# Mutating a minibinder against a UspA domain-containing protein

The target was a UspA domain-containing protein.

Target sequence: MFKKILVPVDVSLTTDTQKLLHHAKTLAEQWGSEVDVVSVIPTVGMPIVGSYMTEDFEKSAKSETEAELARQMEIADLHGGRHVLVGTVYDRVIALANSLGVDLILIGAHQPDLKDYLLGSNAARLVRHSAKSVLVLRD

Starting minibinder: DDDDKERVLESTVKYGKYELVIILAFDEDGKVEKLILELLNGLDMVLEIVEFVDKDGNNVLEIYLDGELVFRVEVDKNKNITATIFADDQ

All structures were computed rather than measured, as was every verdict on whether a mutation strengthened, weakened or maintained binding.

## Round 1

K34W/I36V/L37I was predicted to be strongly deleterious. In the starting design, these residues of the binder's third strand all met the target: K34 hydrogen-bonded to the backbone of V127 and S130, I36 rested on L119 and L126, and L37 paired with the backbone of V134 and V136 while touching L135. The variant could not be placed reliably, leaving the cause unresolved.

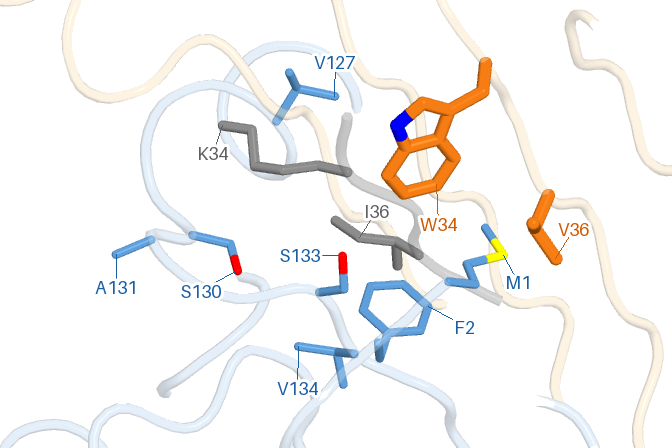
K34W and I36V laid onto the earlier pose near target F2, V127, S130 and V134, with old side chains gray, new ones orange and target residues blue. Each close-up shows one of several predicted models, with close polar atoms joined by dashes; the text counts only contacts that most of the models share.

## Round 2

The calculation favored L40R/G42P/V46K, which became the incumbent. Proline, lacking an amide hydrogen, gave up glycine's backbone hydrogen bond with target R138 but settled against H23 and L137. K46 reached target Q30, where valine had made no lasting contact. R40 stayed against target R138 despite their like charges. The new packing may have outweighed that repulsion, though no mutation was tested alone.

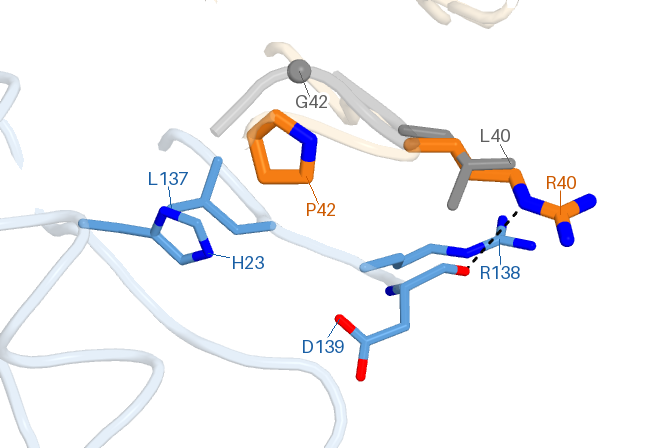
G42P and L40R near target H23, L137 and R138, with the old binder laid onto the new pose.

## Round 3

I49V/E68V/T84Y was predicted to be neutral and was not kept. Shortening residue 49, on the binder's fourth strand, preserved contact with target M1 but lost F2. Binder positions 68 and 84 had no persistent target contact before or after.

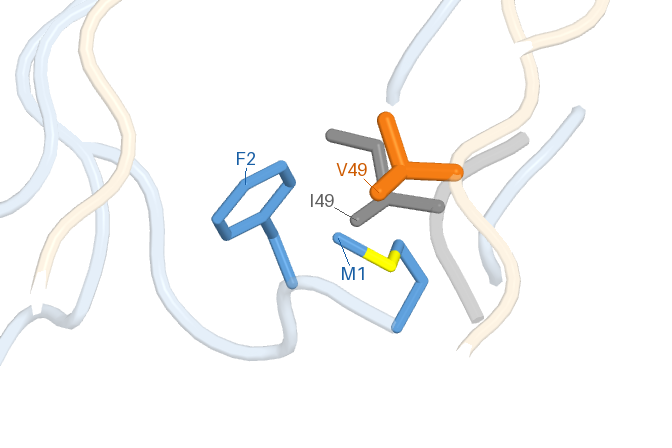
I49V beside target M1 and F2.

## Round 4

E38N/L43W/L47S was heavily disfavored by the calculation. The uncharged N38 still lay against target V136 and R138, but glutamate's salt bridges to K115 and R138 were gone. S47 lost leucine's packing on target W31, along with the backbone hydrogen bonds to Q30 and W31. In the binder's loop, W43 gained contacts with target K19, L137, R138 and D139, evidently without compensating.

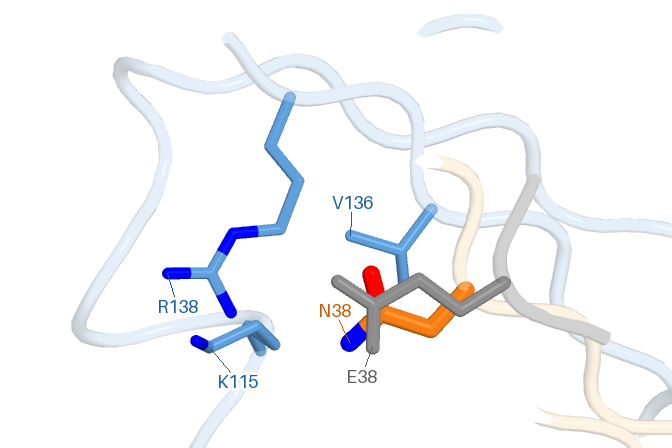
E38N with target K115, V136 and R138.

## Round 5

A large predicted loss followed E6D/L39T/E48L. T39 maintained the third strand's backbone pairing with target V136 and R138 but no longer packed against L137, and neighboring binder N41 lost its backbone bond to R138. D6 let go of target V127, while L48 gained M1. Threonine may have been too short and polar to cover the target's hydrophobic strand.

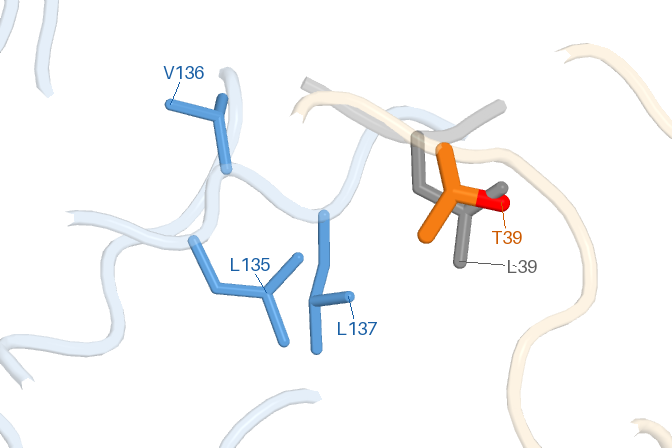
L39T next to target L135, V136 and L137.

## Round 6

V8I/I49V/E68V made no appreciable difference in the calculation, and the incumbent stayed. The longer I8, on the binder's first strand, turned a glancing contact with target A123 into packing, whereas V49 only brushed M1 and F2. Binder V68 again had no steady partner. These small shifts may have canceled, or simply mattered little.

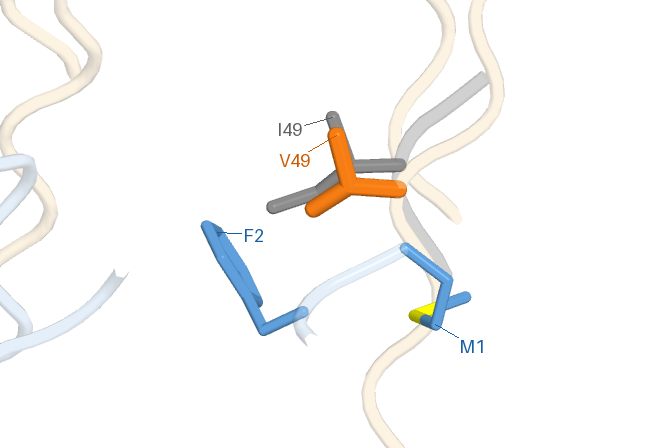
I49V near target M1 and F2.

## Round 7

D4E/I36L/E38S was also predicted to be neutral and was set aside. L36 held on to target L119 but not L126, and E4 just grazed R128. S38 exchanged the salt bridges for side-chain and backbone hydrogen bonds to target R138. An acid at binder position 38 was therefore not indispensable, perhaps because serine offered another way to engage the arginine.

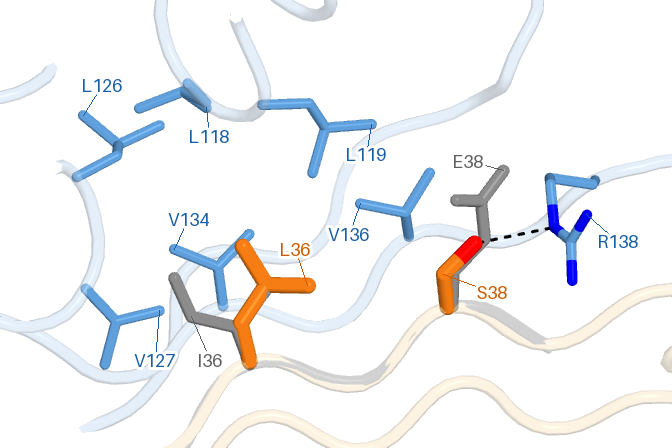
I36L and E38S with target L119, L126, V136 and R138.

## Round 8

The calculation strongly disfavored L37F/E38R/I49V. No trustworthy pose emerged, so only the old contacts offered clues. Arginine put a positive charge where glutamate had paired with target K115 and R138, making repulsion plausible. Phenylalanine may also have fitted poorly where leucine had met target L135. I49V, already seen in neutral variants, was a less likely cause.

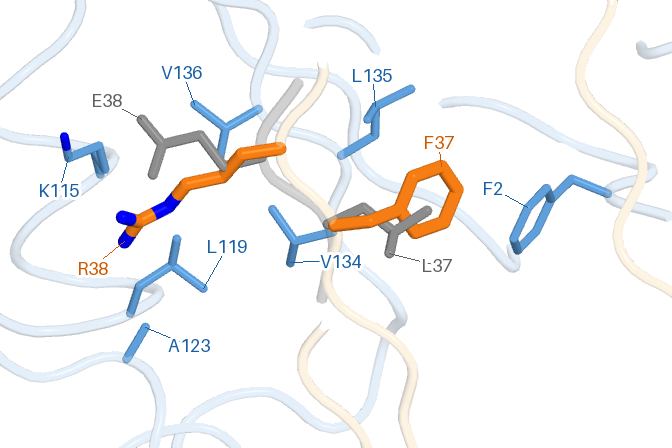
E38R and L37F near target K115, L135 and V136.

## Round 9

E6D/L35E/P42L was predicted to be deleterious. E35 retained its backbone bonds to target S133 and V134 and even added a side-chain hydrogen bond to S133. However, L42 kept only target L137 of proline's partners, losing H23, while binder L39 slipped off L137 and D6 left V127. The lost packing may have counted for more than the new polar bond.

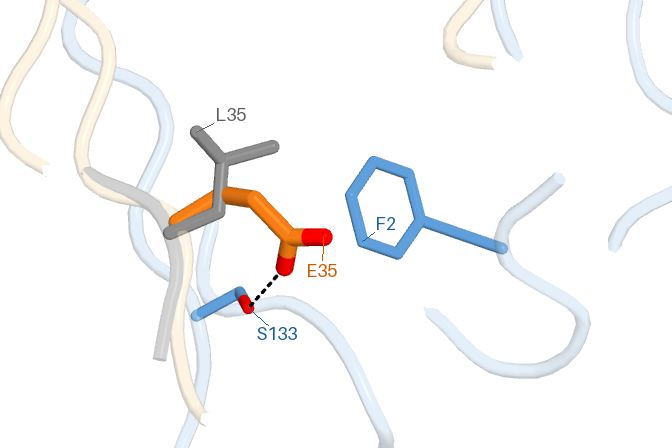
L35E beside target F2 and S133.

## Round 10

Y18R/K34L/T84Y was predicted to be beneficial and took over as the incumbent. At the start of the third strand, lysine had hydrogen-bonded to the backbone of target V127 and S130. Leucine instead nestled against target L126, A131, K132 and S133, suggesting that a medium-sized nonpolar group suited this spot. Neither R18 nor Y84 made steady target contact, though indirect effects remained possible. The close approach of binder R40 to the charge of target R138 also disappeared.

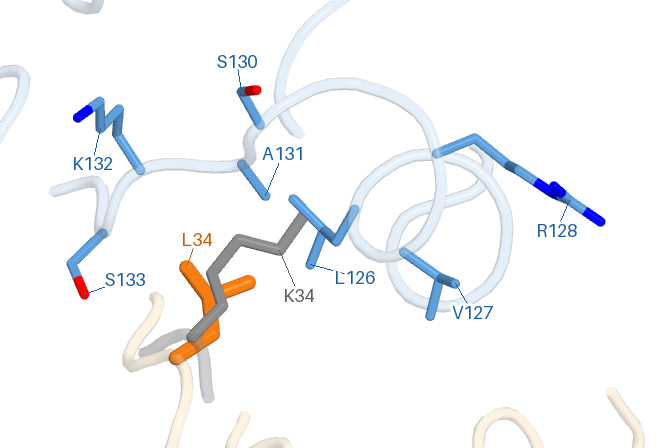
K34L among target L126, V127, S130, A131, K132 and S133.

## Round 11

With E38K/K46V, predicted binding fell sharply. The complex could not be modelled with confidence. Binder K46 had only skimmed target Q30, and valine there merely restored the starting residue. Suspicion thus fell on K38, which, like the earlier arginine, would bring positive charge toward target K115 and R138.

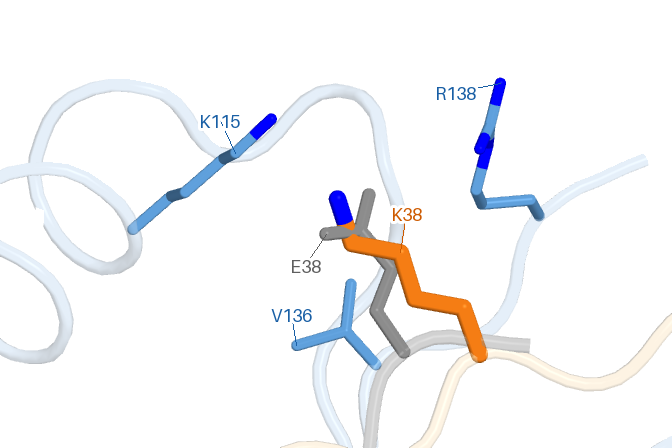
E38K with target K115, V136 and R138.

## Round 12

L43V/L47R came out as strongly deleterious in the calculation. Again there was no dependable pose. Binder L43 had leaned on target H23, while L47 had packed against W31 and made backbone hydrogen bonds to Q30 and W31. A long, charged arginine could have been a poor match for that aromatic surface, although V43 could not be cleared.

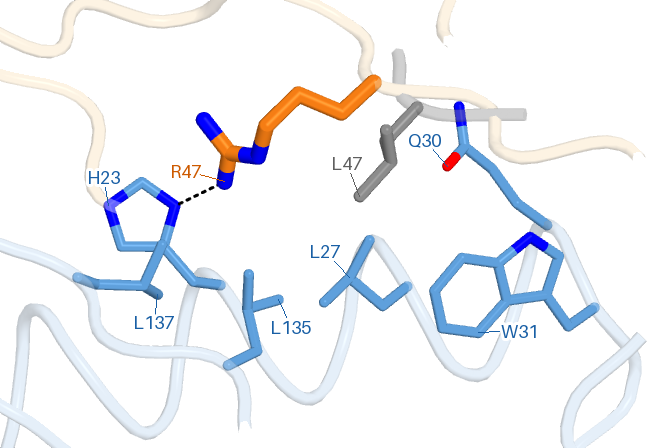
L47R near target L27, Q30, W31 and L135.

## Round 13

E38D/L43E/I49S was disfavored by a wide margin in the calculation. Aspartate kept the salt bridge to target R138 but, being shorter, missed K115. E43 scarcely reached target H23, and S49 gave up packing on F2. Since serine at 38 had been tolerated without either salt bridge, the missing K115 contact was not a sufficient explanation, and the other polar substitutions may have contributed.

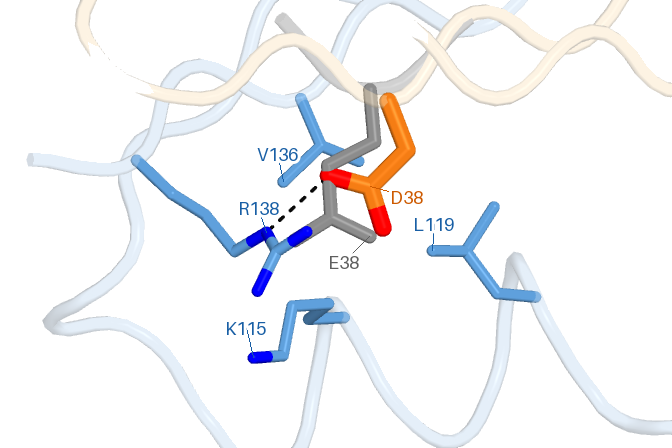
E38D with target K115, L119, V136 and R138.

## Round 14

L39F/D44S was predicted to be severely deleterious. The variant had no reliable placement on the target. Binder D44 had lacked a stable contact, whereas L39 had packed against target L137 and paired with the backbone of V136 and R138. Together with the threonine result, this hinted that position 39 needed leucine's shape as well as its hydrophobicity.

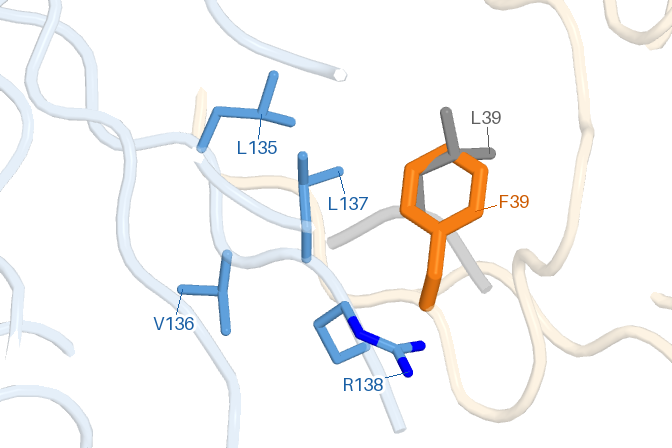
L39F beside target L135, V136, L137 and R138.

## Round 15

L43T/I49V was favored by the calculation and replaced the incumbent. Both residues actually loosened their hold: T43 only grazed target H23, and V49 traded packing on F2 for a faint touch of M1. The gains lay between them, where binder M45 now packed against target L27 and L137, and binder L47 against L135.

The smaller side chains may have let this segment settle. Yet the same new contacts had appeared in round 13's disfavored variant, so they did not fully explain the result.

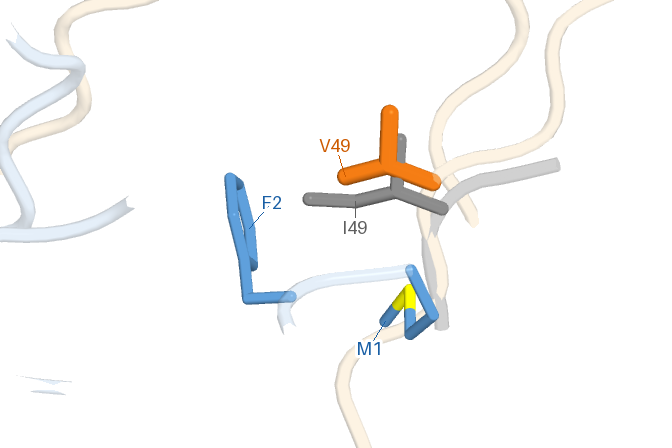
I49V with target M1 and F2.

## Round 16

E6D/L9V/I36V left predicted binding essentially unchanged and was not adopted. Binder positions 6 and 9 had no lasting target contact with either residue. V36 stayed on target L119 while losing V134. This tolerance suggested, in hindsight, that K34W or L37I had been the greater problem in round 1.

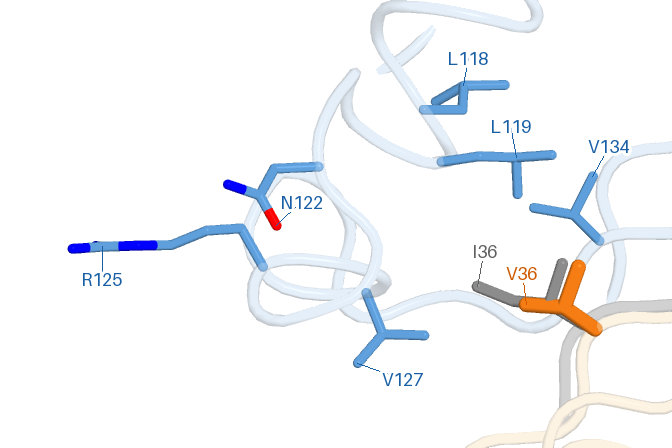
I36V near target L118, L119 and V134.

## Round 17

The calculation disfavored I23Q/L34S/V49S. Serine at 34 abandoned leucine's packing against target A131 and K132, leaving only light contact with K132 and S133, which supported the idea of a useful nonpolar contact there. S49 did pack against target M1. Binder position 23 had no steady target contact in either form, although a polar residue in that strand could have affected the binder's own fold.

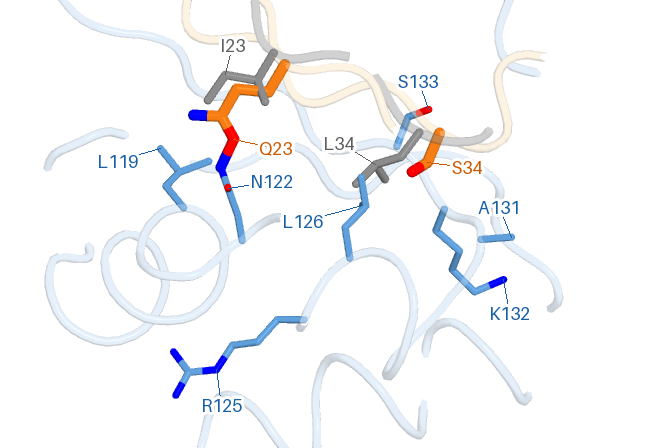
L34S and I23Q with target L126, A131, K132 and S133.

## What the predictions favor

The best design came from round 15 and carried Y18R/K34L/L40R/G42P/L43T/V46K/I49V/T84Y. It was predicted to bind far better than the starting design, with a confidently modelled interface.

Final sequence: DDDDKERVLESTVKYGKRELVIILAFDEDGKVELLILELRNPTDMKLEVVEFVDKDGNNVLEIYLDGELVFRVEVDKNKNITAYIFADDQ

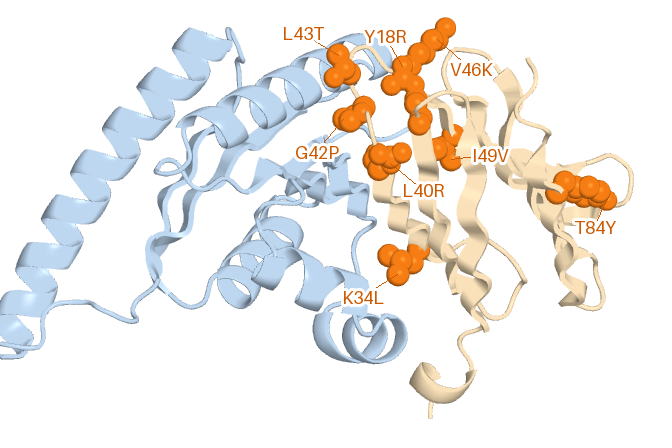
The final complex, with the target pale blue, the binder pale orange and side chains that differ from the start as orange spheres.

The predictions favored a binder strand that pairs edge to edge with target S133 through R138, using the backbones of binder residues 35, 37, 39 and 41. Along it, they preferred leucine at 34 against target A131 and K132, at 37 against L135, and at 39 against L137. Position 36 accepted isoleucine, leucine or valine against target L119. Glutamate at 38 complemented target K115 and R138, with serine a tolerated alternative.

Beyond that strand, the favored design placed P42 against target H23 and L137, M45 against L27 and L137, and L47 against W31 and L135. Binder E48 hydrogen-bonded to target Q30, with threonine at 43 and valine at 49 flanking this segment.

The predictions argued most clearly against positive charge at binder position 38. They also cautioned against aromatics at 34, 37 and 39, serine at 34, threonine at 39, and polar or charged replacements for L47. Because every mutation traveled with others, these preferences remain inferences.